Client: What surface does this nanobody cover on its target, a DUF4352 domain-containing protein from Streptomyces?

The target sequence is: MLVAATAGACGSSEPAPRVTVTTTQTVTAAPSSPPAQDEGVALKMGTEQTLQDDQGVTFTVQALEYQQPFKGPQPEKPDASLGGDTWATVKAKVCDGSGGPLIVDQSVWSLSYADGTSIATTGLNGGDMPKPEFPVEKTLSPGRCAAGLISFPVPGKKTPDRISYELGGSSPIEWAVRK

The starting binder is: QVQLQESGGGLVQAGGSLRLSCAASERLSRIAIMGWFRQGPGKEREFAAAISRAGRITYYADSVKGRFTISRDNDKNTVYLQMNSLKPDDTAVYYCAARYSTYASAMPKPSAYDYWGQGTQVTVSS

Co-folded model of the target and the binder:
Amino acid sequence: MLVAATAGACGSSEPAPRVTVTTTQTVTAAPSSPPAQDEGVALKMGTEQTLQDDQGVTFTVQALEYQQPFKGPQPEKPDASLGGDTWATVKAKVCDGSGGPLIVDQSVWSLSYADGTSIATTGLNGGDMPKPEFPVEKTLSPGRCAAGLISFPVPGKKTPDRISYELGGSSPIEWAVRK
Amino acid sequence: QVQLQESGGGLVQAGGSLRLSCAASERLSRIAIMGWFRQGPGKEREFAAAISRAGRITYYADSVKGRFTISRDNDKNTVYLQMNSLKPDDTAVYYCAARYSTYASAMPKPSAYDYWGQGTQVTVSS
């Protein structure tokens, strides 16, 4: 929970400043947080977020790059059942910090569109899919990172507004695709 | 907010097998870690097994490794615990549990699981 008051210099004649050491947001299973976070504000691409879970594990997460269409060697077009006609990629990086091992997981990443729709990952790696691949699932040890491309079957004529990273029970972290 | 319901418990002779099921009230793909715990008479609840969302990472307590297999079927919203070579010491109430966060360090800790089933009794006779 972030300090909600702008009390850092707030116009009270309080005799002593309050010092609150808040180094890391805790990611919990609780419902939506009432924190000072602005739910409408996306981060700039590449911005690193530091998170801490309810068991004291710290880690960082970044969306580093978006490509639509993917500009490397082309895989076969997505199967029609997947709902898109082209492959887009997100380059993602997740680093375990401290407090114990961390499971990284493609399925917590999605693309969000201005019309309120979203596209989930397929969980497909291997074959002719864009490389290097972000793991579908992998355990990291403290100090280790996973980085790579997550593929999304997207409509070729629409561009998502945001890349979303959402662990269950918490508000999503989002990066702006444009600019 | 998921509700979990265990089934498949019962009475079995030592050396026998049972398969426990845990039905979830929401899609399993939304749940990062599913676990099985057990509580024997007069004992604290202890970890048995856990499985990650895609099923690629499993973790077992030493006491059950090689005999128990955890699996998940996302189409049926169900997690299973196949228990083979059962021993009298496996007698316990078995609980299914769900964790929404993806942090592996918490798999054996009961305090890391957000939602719990009501349990199913397994009794292994000599």

Consultant: Its CDR2 and CDR3 loops cover strands and loops bearing acidic residues, including target Asp53, Asp105 and Glu137, and nonpolar ones such as Pro101 and Ile103. Numbering is sequential along each chain, with no antibody scheme. All structures and outcomes here come from computation, not measurement.

Client: Binder Ser105 rests against target Pro101. Does Ser105→Arg leave affinity intact?

Consultant: No, predicted affinity drops sharply. No reliable pose emerges, perhaps because a long, charged side chain fits poorly beside proline.

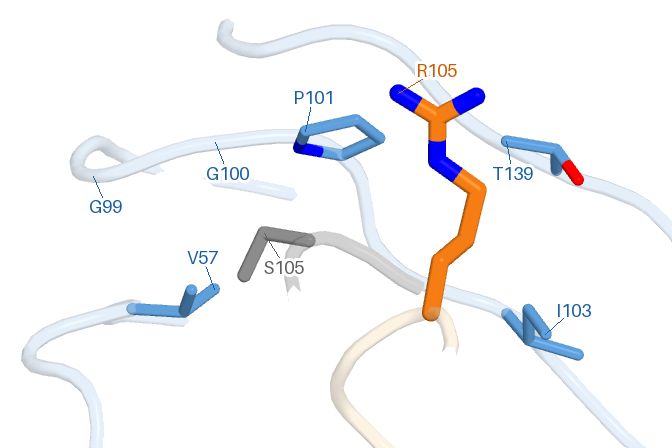
Ser105→Arg near target Pro101 and Ile103, with the old side chain gray, the new one orange and target residues blue. Throughout, dashed lines are the polar contacts of just the one model drawn; the discussion ignores those that don't recur across predictions.

Client: What verdict would you give Thr102→Leu, Tyr103→Ser, Ala104→Tyr and Asp114→Gln together? On the target, the old residues respectively touch Ile103, touch Asp53, touch Pro101 and Ile103, and sit near the like-charged Asp54.

Consultant: Favourable; predicted binding goes up, making this the best design so far. Binder Leu102 packs against target Leu102 and Leu167. The backbones at binder 102, 103 and 104 hydrogen-bond to target Ile103, Asp53 and Pro101, and Gln114 bonds to target Asp54. Better packing and less repulsion may both contribute, but no single mutation can take credit.

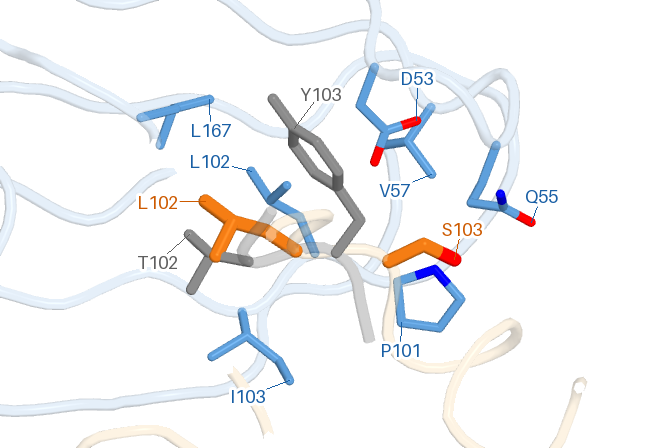
Thr102→Leu and Tyr103→Ser near target Asp53, Gln55, Leu102 and Leu167.

Client: Do Arg27→Phe, Arg53→Gln, Ser101→Arg and Ser105→Val help or hurt? Arg53 forms a salt bridge with target Asp105, Ser101 bonds to target Asp53, and Arg27 and Ser105 graze target Glu166 and Pro101.

Consultant: They hurt badly in the prediction. Arg101 takes over the salt bridge, the pose shifts, and binder Leu102 loses its backbone bond to target Ile103. That rearrangement may be the cost.

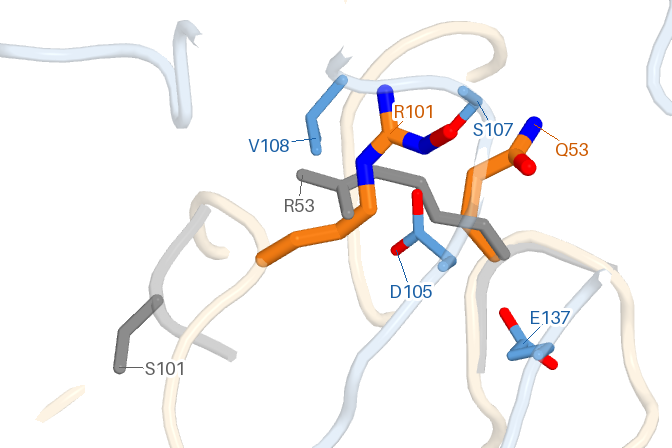
Ser101→Arg and Arg53→Gln near target Asp105, Ser107 and Glu137.

Client: Does Arg53→Asn alone lose affinity, given that bridge to target Asp105?

Consultant: No, predicted affinity is preserved, though the mutation is not kept. Asparagine hydrogen-bonds to target Asp105 and Ser107 and retains the backbone bond to Glu137, so neutral polar contacts apparently suffice.

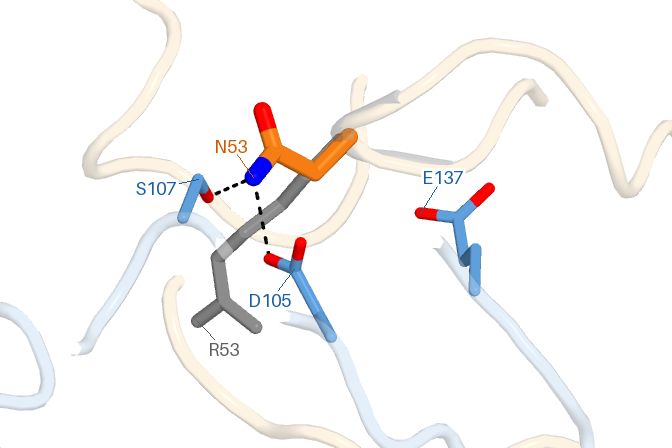
Arg53→Asn near target Asp105, Ser107 and Glu137.

Client: Binder Ser52 hydrogen-bonds to target Glu137. Does Ser52→Asp leave affinity intact?

Consultant: No, computed affinity falls steeply, with no dependable pose. Replacing a hydrogen-bond donor with a negative charge probably repels the glutamate.

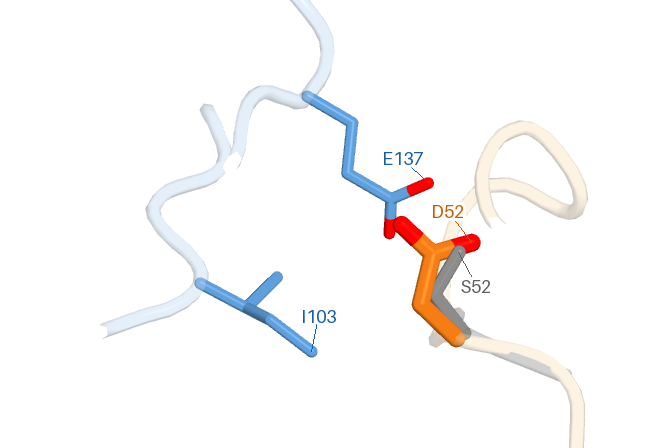
Ser52→Asp near target Ile103 and Glu137.

Client: What is your verdict on Gly55→Tyr, Ser103→Glu, Ala112→Gly and Gln114→Arg? On the target, Gly55 brushes Glu137, Ser103 contacts Asp53 and Gln55, Ala112 touches Gln55, and Gln114 bonds to Asp54.

Consultant: Strongly unfavourable; predicted binding goes down and the placement becomes uncertain. Glutamate beside target Asp53 is one suspect, and bulk in place of glycine another.

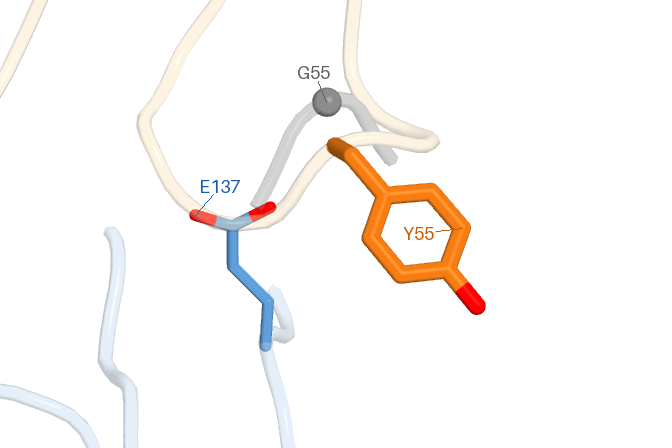
Gly55→Tyr near target Glu137.

Client: Do Arg30→Leu, Ser52→Glu, Arg53→Asp and Tyr100→Phe help or hurt? Arg30 skims target Ser107, Ser52 and Arg53 hold target Glu137 and Asp105, and Tyr100 lies on target Gly168 and Gly169.

Consultant: They are predicted to hurt greatly, leaving no convincing pose. Two new acids facing target acids are the likeliest cause, although neither is isolated.

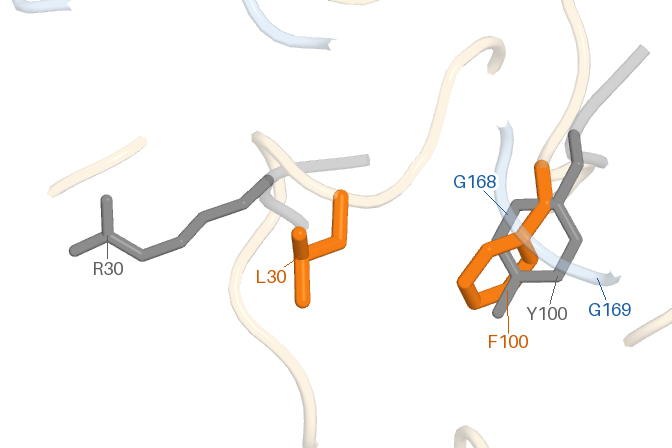
Tyr100→Phe and Arg30→Leu, with target Gly168 and Gly169.

Client: Does the variant with Arg30→Lys, Arg53→Asn, Gly55→Asn and Lys109→Arg lose affinity? Arg53 bridges to target Asp105, Arg30 and Gly55 have glancing contacts, and Lys109 has no lasting one.

Consultant: Yes, much of the predicted affinity is lost. The pose shifts, Asn53 bonds as it does alone, and Arg109 reaches target Gln55. Since Asn53 alone is tolerated, the other mutations or the combination seem responsible, but the contacts don't show how.

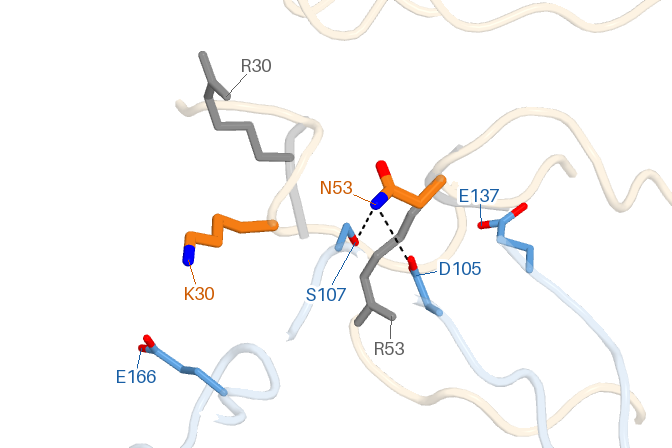
Arg53→Asn and Arg30→Lys, with target Asp105, Ser107, Glu137 and Glu166.

Client: Binder Ser103 touches target Gln55 and bonds through its backbone to target Asp53. Does Ser103→Gly leave affinity intact?

Consultant: Yes, modelled affinity is about the same, and serine stays. Glycine loses the packing but keeps the backbone bond, suggesting that the side chain matters little.

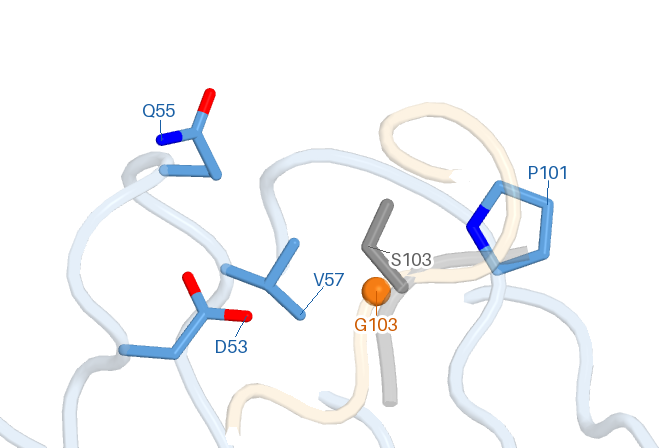
Ser103→Gly near target Asp53 and Gln55.

Client: How would you judge Arg56→Tyr, Leu102→Ala, Ser105→Tyr and Ala112→Pro? On the target, Arg56 contacts Val136 and Glu137, binder Leu102 packs against Leu102 and Leu167, Ser105 grazes Pro101, and Ala112 touches Gln55.

Consultant: Unfavourable; predicted binding goes down. Tyr56 and Pro112 keep the old contacts, and Tyr105 leans on target Pro101. Ala102 no longer reaches either target leucine, a plausible cause among the four mutations.

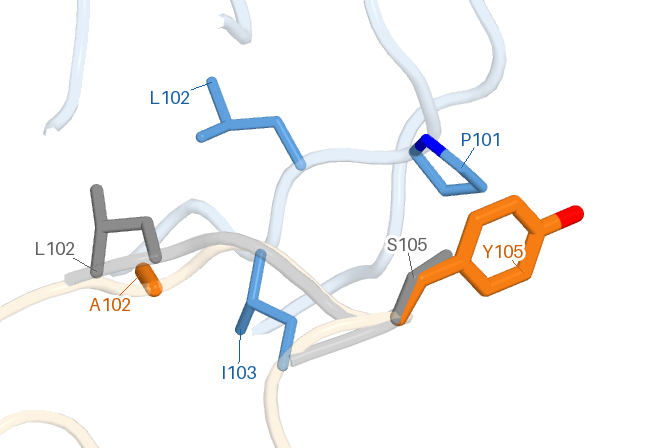
Leu102→Ala and Ser105→Tyr near target Pro101, Leu102 and Ile103.

Client: Binder Tyr104 covers target Pro101, Ile103 and Thr139. Does Tyr104→Ala help or hurt?

Consultant: Neither, by the prediction, so tyrosine remains. Alanine gives up target Thr139 but keeps the other two contacts and the backbone bond to Pro101. The ring looks dispensable.

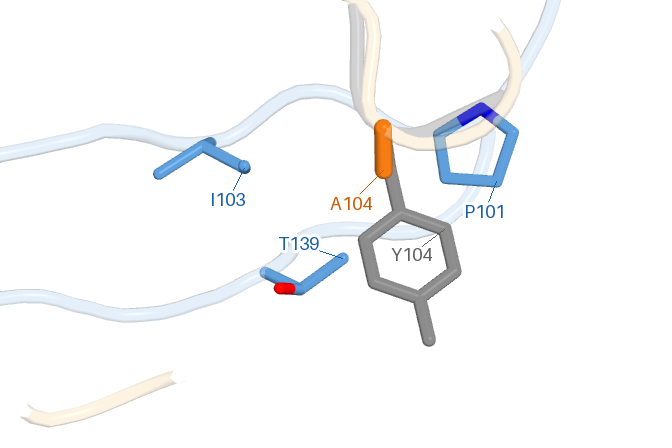
Tyr104→Ala near target Pro101, Ile103 and Thr139.

Client: Does combining Arg53→Lys, Gly55→Ser, Ile57→Leu and Ser101→Arg lose affinity? On the target, Arg53 pairs with Asp105, Gly55 brushes Glu137, Ile57 packs against Ile103, Glu137 and Lys138, and Ser101 bonds to Asp53.

Consultant: Yes, the predicted loss is large, and no trustworthy pose remains. Arg101 and replacements for Gly55 each appear in other poorly ranked combinations, hinting at limited room without establishing it.

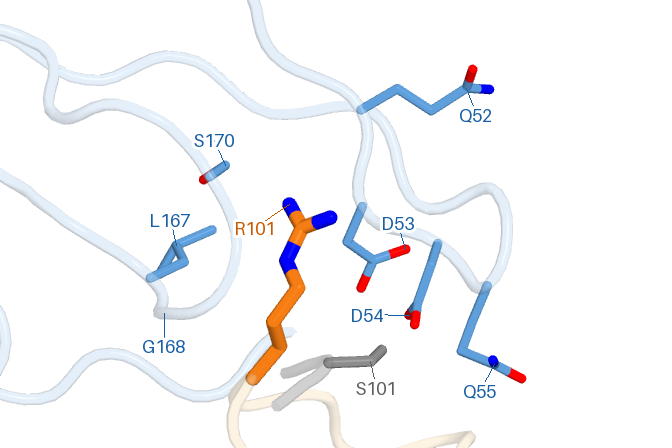
Ser101→Arg near target Asp53, Asp54 and Gln55.

Client: Binder Gln114 hydrogen-bonds to target Asp54. Does Gln114→Lys leave affinity intact?

Consultant: Predicted affinity actually increases, and this becomes the best design so far. Lysine makes no stable contact here, but the pose shifts and binder Arg30 gains a salt bridge with target Glu166. Positive charge may suit this acidic surface, though local contacts don't explain the gain.

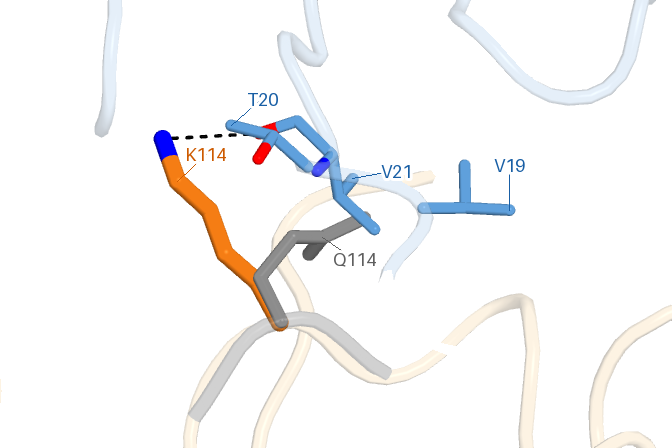
Gln114→Lys, with target Val19, Thr20 and Val21.

Client: Binder Leu102 now packs against target Leu102, Ile103 and Leu167. What verdict would you give Leu102→Phe?

Consultant: Favourable; computed binding goes up, and the mutation is carried forward. The ring reaches target Phe59, Val108 and Tyr165 as well as both leucines, while backbone bonds to Asp53 and Ile103 persist. It probably fills this hydrophobic pocket more completely. As the pose adjusts, binder Arg27 replaces Arg30 as the partner of target Glu166.

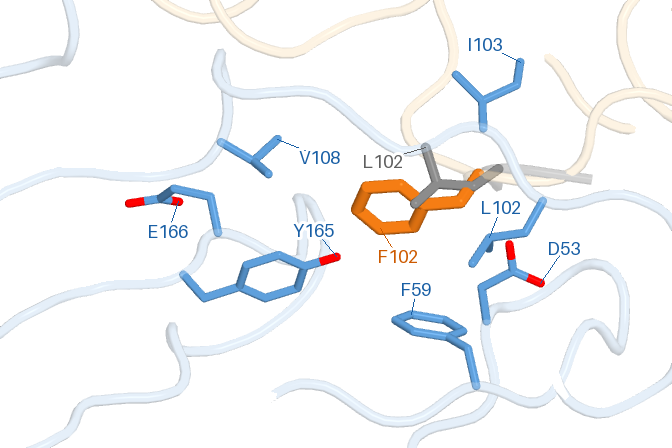
Leu102→Phe among target Phe59, Leu102, Val108 and Tyr165.

Client: Besides that salt bridge, binder Arg27 bonds to the backbone of target Gly168. Does Arg27→Ile help or hurt?

Consultant: It hurts predicted binding. Isoleucine makes no lasting contact, and losing both polar interactions is the likely reason.

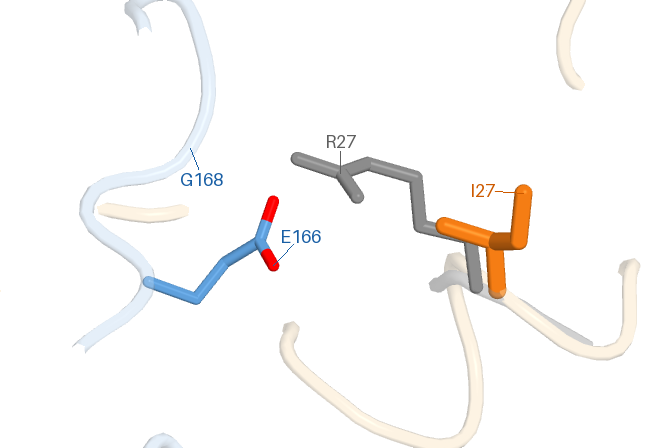
Arg27→Ile near target Glu166 and Gly168.

Client: Binder Ala112 sits against target Gln55. Does the Ala112→Val variant lose affinity?

Consultant: Yes, predicted affinity is heavily reduced. Valine still touches target Gln55, but binder Arg27 and Gly55 lose hydrogen bonds to target Gly168 and Glu137. The branched side chain may nudge the binder out of position, though the contacts only partly explain so large a drop.

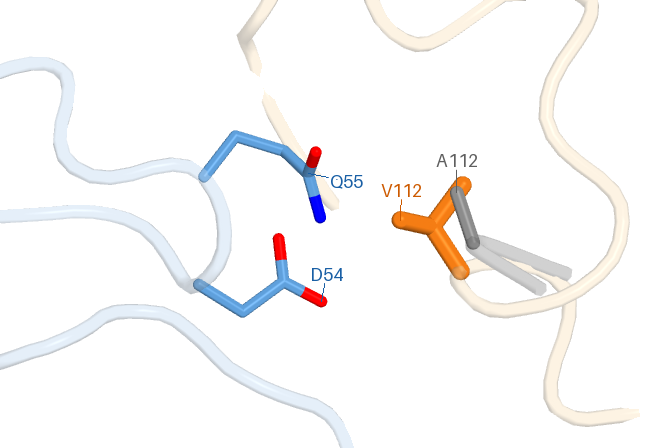
Ala112→Val near target Asp54 and Gln55.

Client: Which design comes out best overall?

Consultant: The one carrying Thr102→Phe, Tyr103→Ser, Ala104→Tyr and Asp114→Lys relative to the start. Its predicted binding is far better, with a confidently modelled interface in which Lys114 now forms a salt bridge with target Asp54.

Its sequence is: QVQLQESGGGLVQAGGSLRLSCAASERLSRIAIMGWFRQGPGKEREFAAAISRAGRITYYADSVKGRFTISRDNDKNTVYLQMNSLKPDDTAVYYCAARYSFSYSAMPKPSAYKYWGQGTQVTVSS

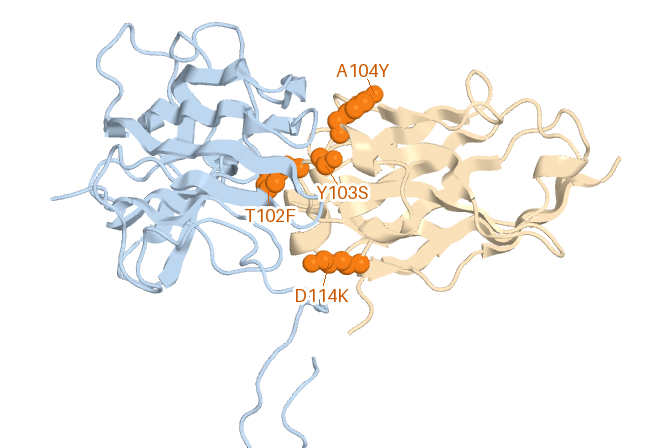
The final complex, with the target pale blue, the binder pale orange and side chains that differ from the start as orange spheres.

Client: What does this target want from a binder?

Consultant: The predictions favour a large hydrophobic side chain at binder 102, with phenylalanine the best tried, in the pocket of target Phe59, Leu102, Val108, Tyr165 and Leu167. Binder 102 to 104 supply backbone hydrogen bonds, and small side chains suffice at 103 and 104.

Around that core, they favour partners for the target's acids: binder Ser52 and the CDR2 backbone at Glu137, arginine or asparagine at binder 53 facing Asp105, binder Arg27 at Glu166, and binder Lys114 near Asp54. They argue against acids facing those residues, especially at binder 52, and against arginine at 105 or valine at 112. Keeping binder Gly55 and Ser101 also looks prudent, though that evidence comes only from combined mutations.